A nanobody against bacterial acylphosphatase

The surface of bacterial acylphosphatase that this nanobody covers combines leucine-bearing helices, loops rich in glycine and proline, an aspartate on a strand and the amino-terminal methionine. All complexes described here are models, and the binding outcomes drawn from them are predicted rather than measured.

Target sequence: MKGTRWLFSGRVQGVGFRWTCAERARLLGLDGWVRNLPDGRVEVLAQGPAGLVRQLLDHMKSNPGSIHVDTVTESPEPAEPAEPGFRVRR

Starting nanobody: EVQLVESGGGLVQAGGSLRLSCAASGSISSIIRMGWYRQAPGKQRVVVASIYSLGSTEYSNSVKGRFTISRDNAKNTVYLQMNSLKPEDTAVYYCWLLDSLVNHYWGQGTQVTVSS

Structure prediction before any mutation:
């Protein structure tokens, strides 16, 4: 299995991004996590079928609620999931 | 409440094959994903294979090409066909299920032992 890592910039902290991301990822059955970074970005690791991973990305880029995404940087993540589920991390 | 009943584990020579089965029963909400995890002695439990509700599959790199996950939707049953078994495949294999309410269910585990 392969993972995808994203760095989201914009109005993404303090606006419910982590909870919105985790809720959608859990309903899609994806593994991974989301966390705030000290520089104001949000980091996401999503693991699962490419189509479902893309659905998560598209949802977050649609700016749900108070979220406003300016940019997203995407990179591959070769790590395999150790545990099932999607969590909010520190 | 969902119950998972596993079968098919056992002792097999290296190069051999086994087929694991896991039947889900009880008050099952829509299934998002079913799969298999394994735990070797002294190691953490890790993913082996998953099958998603629309049929897509994922495999760990260590089993890709040797193991095949499949599902019988009418029976809520998932299978793991394990071919070309190696001693490093020795582990307790756990069935796992994720439903649409984001509940996780685990089977009791079945031992697979591959002798050289």
């Amino acid at each position: 299995m392969k993972g995808t890592r994203w760095l989201f910039s914009g109005r993404v902290q303090g606006v419910g991004f982590r909870w919105t991301c985790a809720e959608r990822a859990r309903l899609l059955g994806l593994d991974g996590w989301v966390r705030n970074l000290p520089d104001g970005r949000v980091e996401v690791l999503a693991q699962g079928p490419a189509g479902l991973v893309r659905q998560l990305l598209d949802h977050m880029k649609s700016n749900p609620g108070s979220i406003h995404v300016d940019t997203v940087t995407e990179s591959p993540e070769p790590a395999e999931p150790a545990e099932p589920g999607f969590r909010v991390r520190r | 409440e969902v119950q998972l009943v596993e079968s098919g584990g056992g002792l097999v020579q290296a190069g051999g094959s086994l087929r694991l089965s896991c039947a889900a029963s009880g008050s099952i909400s829509s299934i998002i994903r079913m799969g298999w995890y394994r735990q070797a002695p002294g190691k953490q439990r890790v993913v082996v294979a998953s099958i998603y509700s629309l049929g897509s599959t994922e495999y760990s790199n260590s089993v890709k090409g040797r193991f095949t996950i499949s599902r019988d939707n009418a029976k809520n049953t998932v299978y793991l066909q394990m071919n070309s078994l190696k001693p490093e495949d020795t582990a307790v294999y756990y069935c796992w299920l994720l439903d649409s309410l984001v509940n996780h269910y685990w089977g009791q585990g079945t031992q697979v032992t591959v002798s050289s």

Numbering is sequential along each chain and follows no antibody scheme. Each mutant is made from the incumbent, the best nanobody so far, and compared with it.

The first mutant changes glutamate 58 to glutamine and tyrosine 59 to leucine, both in CDR2. Glu58 rests against target Met1 and Pro49, while Tyr59 forms a backbone hydrogen bond with Met1. The pair is predicted to be tolerated, without advantage, and is not kept. Gln58 trades Pro49 for a hydrogen bond to the target's Gly48 backbone, and binder Tyr52 gains one to Gly29, but Leu59 only grazes Met1. Gains and losses may cancel.

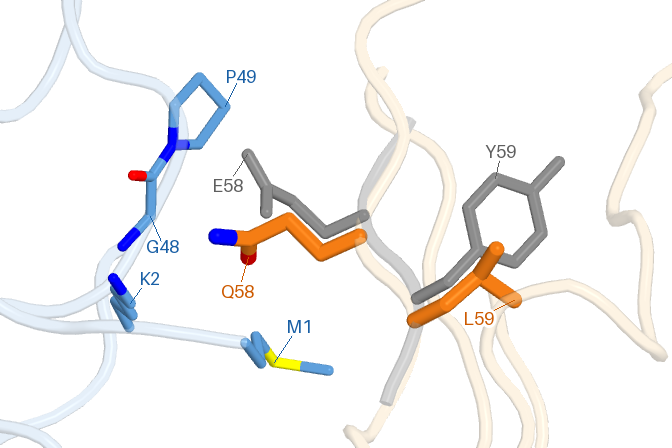
Glutamate 58 to glutamine and tyrosine 59 to leucine, with old side chains gray, new ones orange, and target Met1, Gly48 and Pro49 blue. The close-ups each come from a single predicted structure, whose polar contacts are dashed; the text follows the consensus of the predictions, so the two can differ.

Next, glutamate 58 to arginine accompanies valine 102 to glycine, in CDR3. The old side chains touch target Met1 and Pro49, and Arg26, respectively. This mutant is predicted to bind more weakly. No reliable pose emerges, although arginine's length or the loss of valine's packing could be responsible.

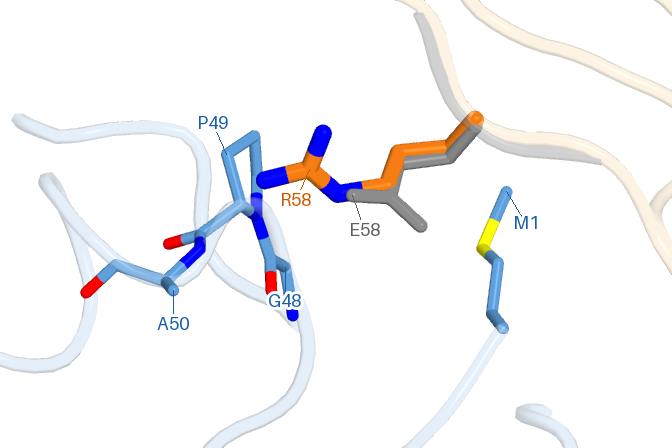
Glutamate 58 to arginine, overlaid on the incumbent's pose near target Met1 and Pro49.

Arginine 33 to lysine, in CDR1, is paired with glutamate 58 to tyrosine, beside target Met1. Arg33 forms a salt bridge with target Asp31 and a hydrogen bond to the Gly29 backbone. The calculation disfavors the pair and leaves its placement uncertain. Lysine keeps the charge but may be unable to engage both partners as arginine's branched guanidinium does.

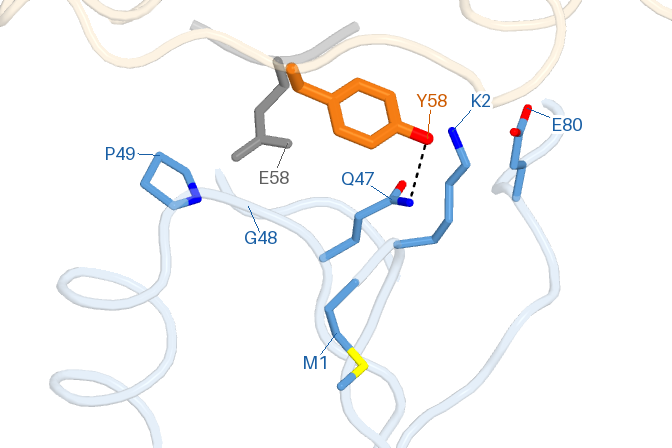
Glutamate 58 to tyrosine, with target Met1, Gly48 and Pro49.

Serine 56 to tryptophan and tyrosine 59 to aspartate alter CDR2 residues that meet target Pro49 and Met1, respectively. Predicted binding is essentially unchanged, so the incumbent stays. Trp56 extends to target Gly51 and Leu52, and Asp59 retains the backbone bond, which needs no particular side chain. The contacts do not explain why the extra packing brings nothing.

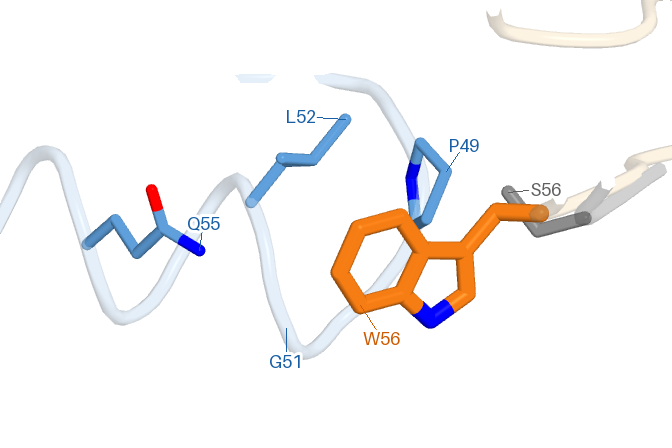
Serine 56 to tryptophan, with target Pro49, Gly51 and Leu52.

Another mutant combines tyrosine 52 to arginine, tyrosine 59 to tryptophan and histidine 104 to phenylalanine. Tyr52, in CDR2, lies against target Pro49 and Leu52; Tyr59 meets Met1, and His104, in CDR3, meets Pro84. The combination underperforms in silico, with no dependable pose. A charged group may suit the nonpolar proline and leucine poorly.

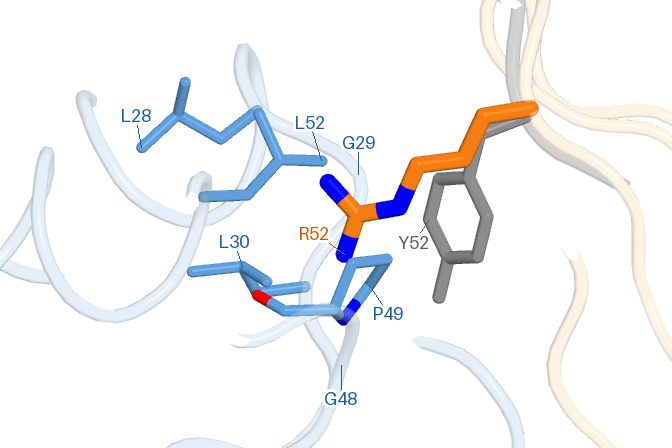
Tyrosine 52 to arginine, overlaid on the incumbent's pose near target Pro49 and Leu52.

Tyrosine 52 to phenylalanine and tyrosine 59 to phenylalanine revisit those CDR2 contacts, together with leucine 98 to isoleucine, where CDR3 touches target Gly29. The set is predicted to be damaging. Its geometry is unresolved, so the missing hydroxyls and isoleucine's branching near the backbone are only possible causes.

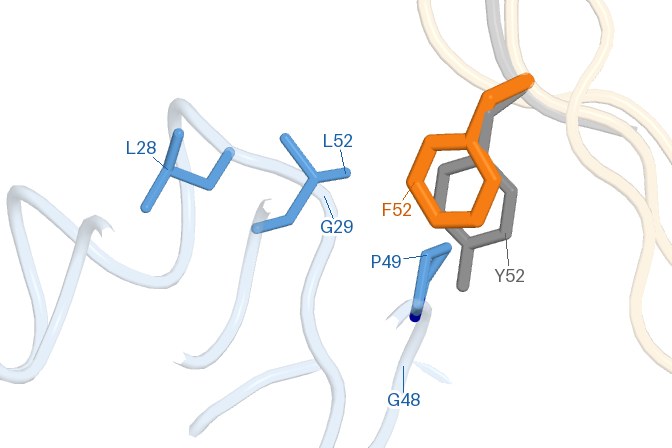
Tyrosine 52 to phenylalanine, overlaid on the incumbent's pose near target Gly29, Pro49 and Leu52.

Isoleucine 32 to arginine and tyrosine 59 to histidine replace a CDR1 contact with target Leu27 and the backbone partner of Met1. Weaker binding is predicted, and the nanobody cannot be placed reliably. Exchanging a compact hydrocarbon for a long cation plausibly spoils the packing against leucine.

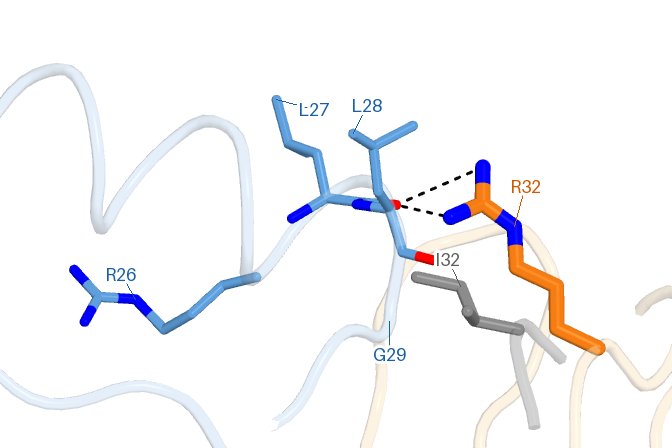
Isoleucine 32 to arginine, with target Arg26 and Leu27.

Glutamate 58 to valine comes with leucine 98 to glutamine. Glu58 lies on target Met1 and Pro49, and Leu98 on Gly29. This mutant is predicted to bind far more tightly and becomes the incumbent. Val58 fits against target Met1, Gly48 and Pro49, while Gln98 hydrogen-bonds to the Arg26 backbone. Binder Tyr52 gains a bond to the target's Gly29 backbone, and binder Arg33 and Tyr37 add packing on Gly29 and Glu83, respectively. A compact nonpolar group on a nonpolar patch and an amide beside exposed backbone both seem apt, but their contributions cannot be separated.

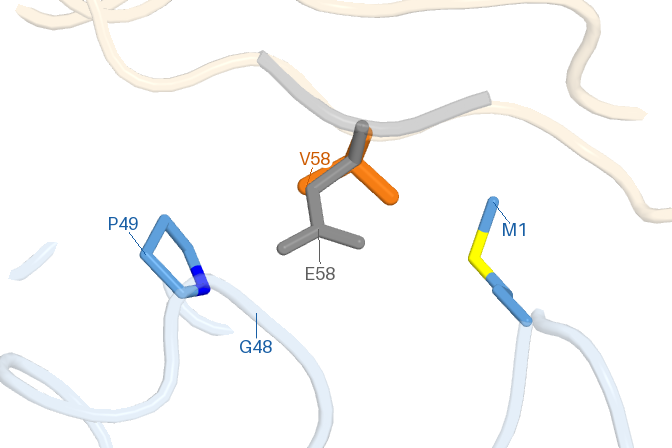
Glutamate 58 to valine, with target Met1, Gly48 and Pro49.

On this background come tyrosine 52 to valine, tyrosine 59 to leucine and serine 100 to alanine. Tyr52 now engages target Gly29, Pro49 and Leu52, whereas Tyr59 and Ser100 merely brush Met1 and Leu27. The calculation strongly disfavors the mutant and offers no trustworthy pose. Valine lacks tyrosine's reach and hydroxyl, making position 52 the likeliest cause.

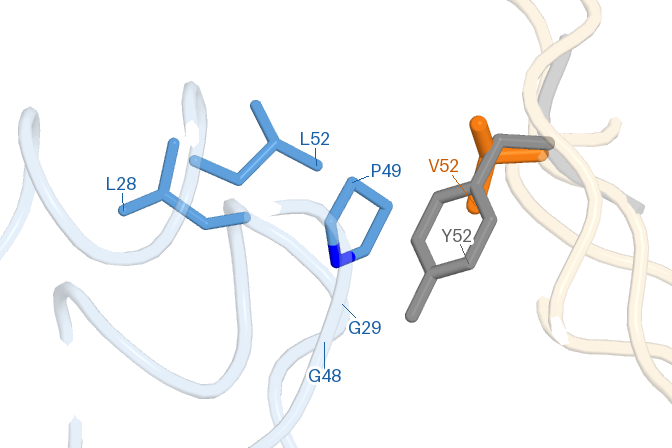
Tyrosine 52 to valine, overlaid on the incumbent's pose near target Gly29, Pro49 and Leu52.

Serine 29 to glycine, tyrosine 52 to tryptophan and tryptophan 96 to phenylalanine span all three CDRs. Ser29 has no steady partner, Tyr52 holds the contacts just described, and Trp96 rests on target Pro84. The combination is predicted to be advantageous, and all three mutations are carried forward. Trp52 hydrogen-bonds to the target's Leu28 backbone and covers Gly29, Gly48, Pro49 and Leu52. Phe96 keeps Pro84, and binder Ile32 regains Leu27, though the recently added packing by binder Arg33 and Tyr37 lapses. The broader indole may help by covering more surface while still donating a hydrogen bond.

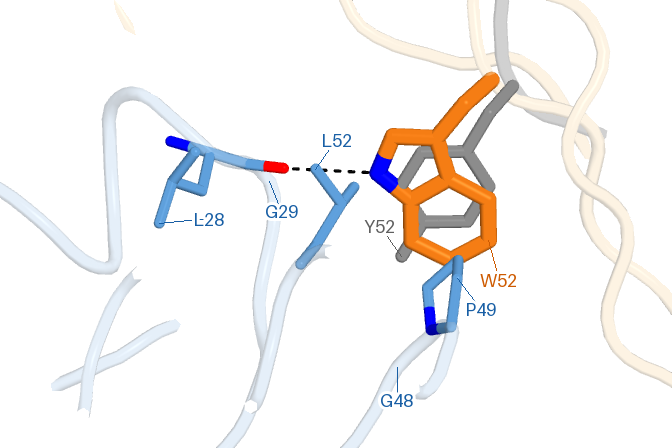
Tyrosine 52 to tryptophan, with target Leu28, Gly29, Pro49 and Leu52.

Isoleucine 32 to valine shortens the side chain on target Leu27, and tryptophan 52 to methionine replaces the ring bonded to Leu28. The mutant underperforms badly in silico. No convincing pose is found, but methionine offers neither a flat ring nor a side-chain donor, which may account for the loss.

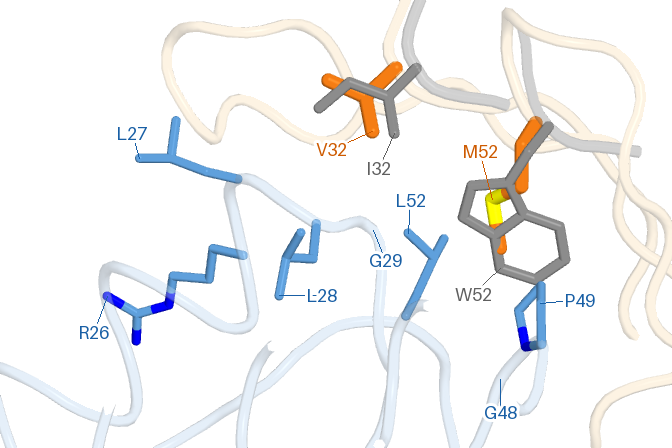
Tryptophan 52 to methionine and isoleucine 32 to valine, with target Leu27, Leu28 and Pro49.

Arginine 33 to isoleucine is combined with tyrosine 59 to phenylalanine. Arg33 holds target Asp31 and Gly29, while Tyr59 scarcely reaches Met1. Much weaker binding is predicted, with the arrangement left in doubt. The probable cause is that isoleucine can supply neither the salt bridge nor the side-chain hydrogen bond.

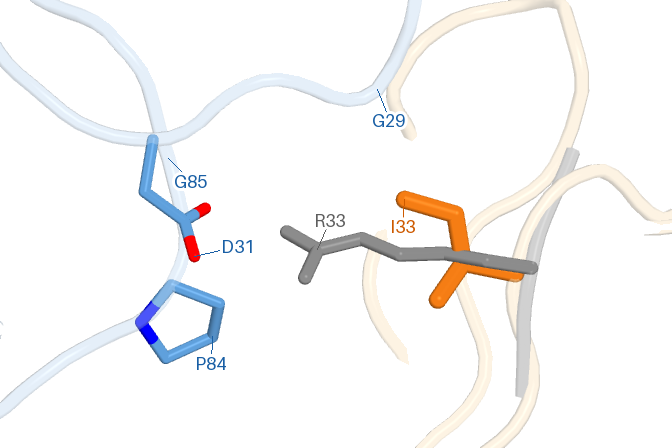
Arginine 33 to isoleucine, overlaid on the incumbent's pose near target Gly29 and Asp31.

Valine 58 to leucine and phenylalanine 96 to tryptophan enlarge two residues, the first against target Met1, Gly48 and Pro49, the second against Pro84. Together they are predicted to be severely damaging. Trp96 still meets Pro84, but Leu58 misses Pro49, and binder Ile32 and Trp52 lose target Leu27 and Gly29, respectively. Extra bulk at either site may displace the nanobody.

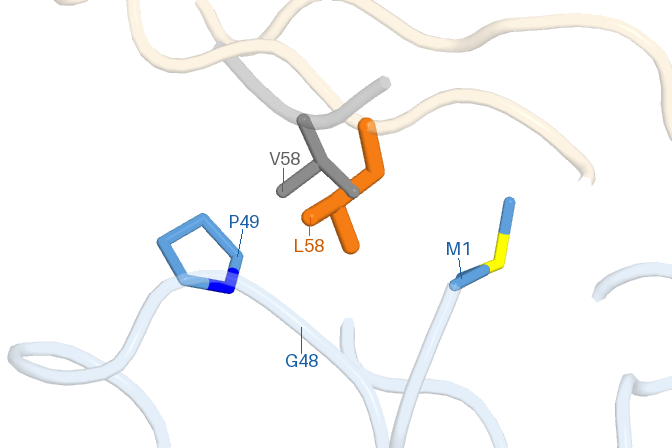
Valine 58 to leucine, with target Met1, Gly48 and Pro49.

Serine 50 to arginine and valine 58 to aspartate put opposite charges into CDR2. Ser50 has no lasting target contact, and Val58 covers Met1, Gly48 and Pro49. The mutant outperforms the incumbent in silico and replaces it. Arg50 joins binder Arg33 in salt-bridging target Asp31, while Asp58 touches only Met1. Binder Asn61 adds a hydrogen bond to target Glu80 and Arg33 again presses against Gly29, though Trp52 leaves Gly48. The new salt bridge plausibly outweighs the lost packing.

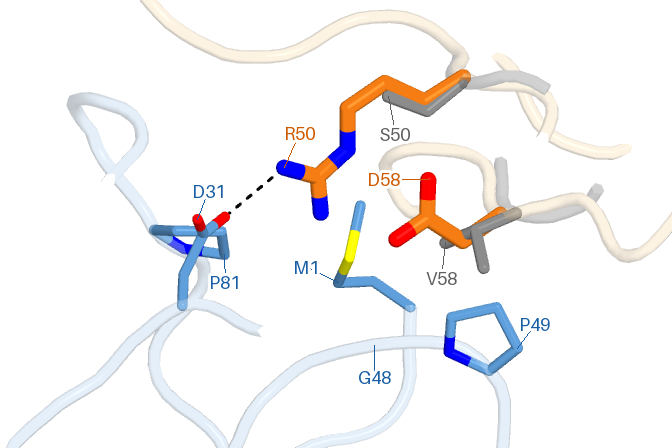
Serine 50 to arginine and valine 58 to aspartate, with target Met1, Asp31 and Pro49.

Arginine 50 to serine then removes that partner of target Asp31, alongside leucine 54 to glycine at a CDR2 position without steady contact. The calculation heavily disfavors the pair. Ser50 makes no lasting contact, and the added Asn61 bond disappears. Binder Arg33 and Trp52 lose their packing on target Gly29, although Trp52 bonds to its backbone and regains Gly48. The result suggests that the salt bridge matters, but glycine may also loosen the loop.

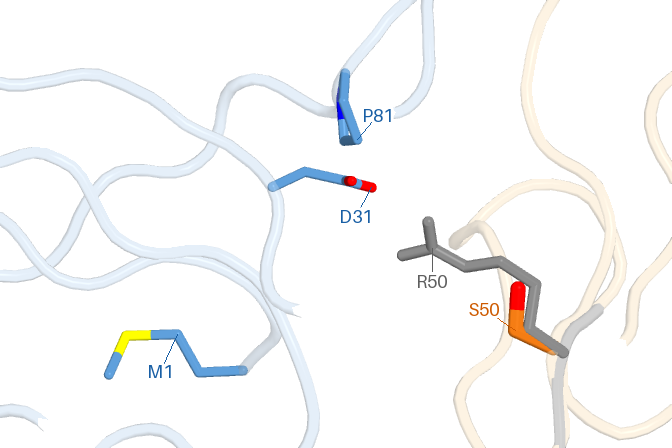
Arginine 50 to serine, with target Met1, Asp31 and Pro81.

Isoleucine 32 to leucine, threonine 57 to valine and phenylalanine 96 to asparagine change residues that, respectively, touch target Leu27, skim Pro49 and rest on Pro84. This mutant is predicted to bind far more weakly. Leu32 shifts to target Gly29, Val57 remains marginal, and Asn96 still meets Pro84. Binder Arg33 loses its Gly29 packing and Asn61 its added bond. Leaving Leu27 may be costly, as may offering proline an amide in place of an aromatic face.

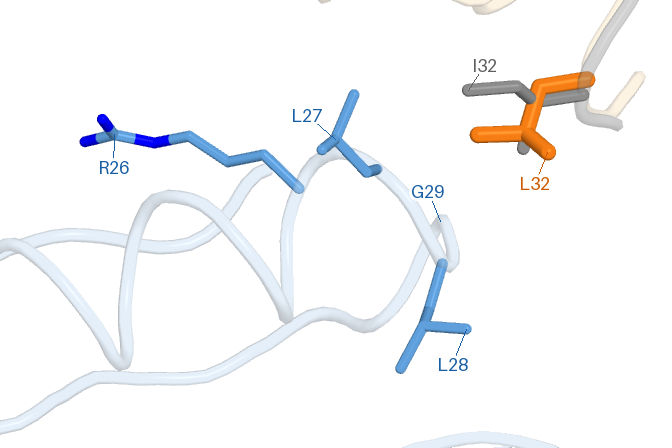
Isoleucine 32 to leucine, with target Leu27 and Gly29.

The best design overall carries Gly29, Arg50, Trp52, Asp58, Phe96 and Gln98, and is predicted to bind far more tightly than the starting nanobody.

Final nanobody: EVQLVESGGGLVQAGGSLRLSCAASGSIGSIIRMGWYRQAPGKQRVVVARIWSLGSTDYSNSVKGRFTISRDNAKNTVYLQMNSLKPEDTAVYYCFLQDSLVNHYWGQGTQVTVSS

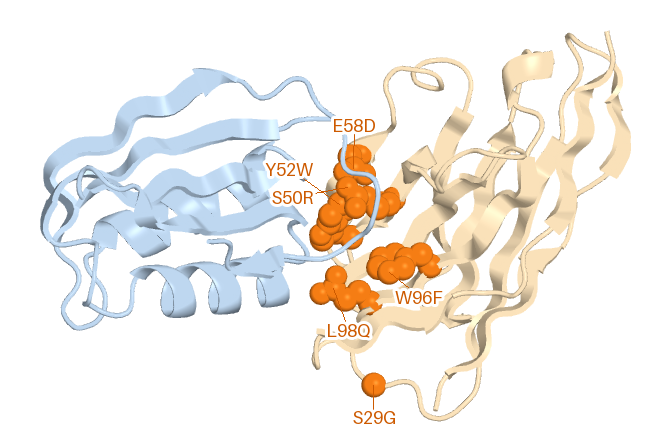
The final complex, with the target pale blue, the nanobody pale orange and side chains that differ from the start as orange spheres.

For this target, the predictions favor arginines at binder positions 33 and 50 facing Asp31, and a hydrogen-bonding aromatic at 52, preferably tryptophan, over Gly29, Pro49 and Leu52. They also favor isoleucine at 32 against Leu27, glutamine at 98 beside the Arg26 backbone, a short side chain at 58 near Met1, and aromatic rings around Pro84, including phenylalanine at 96. They disfavor designs that replace either arginine, remove the ring or donor at 52, or put leucine, arginine or tyrosine at 58. Because every mutant combines several changes, each of these preferences remains an inference.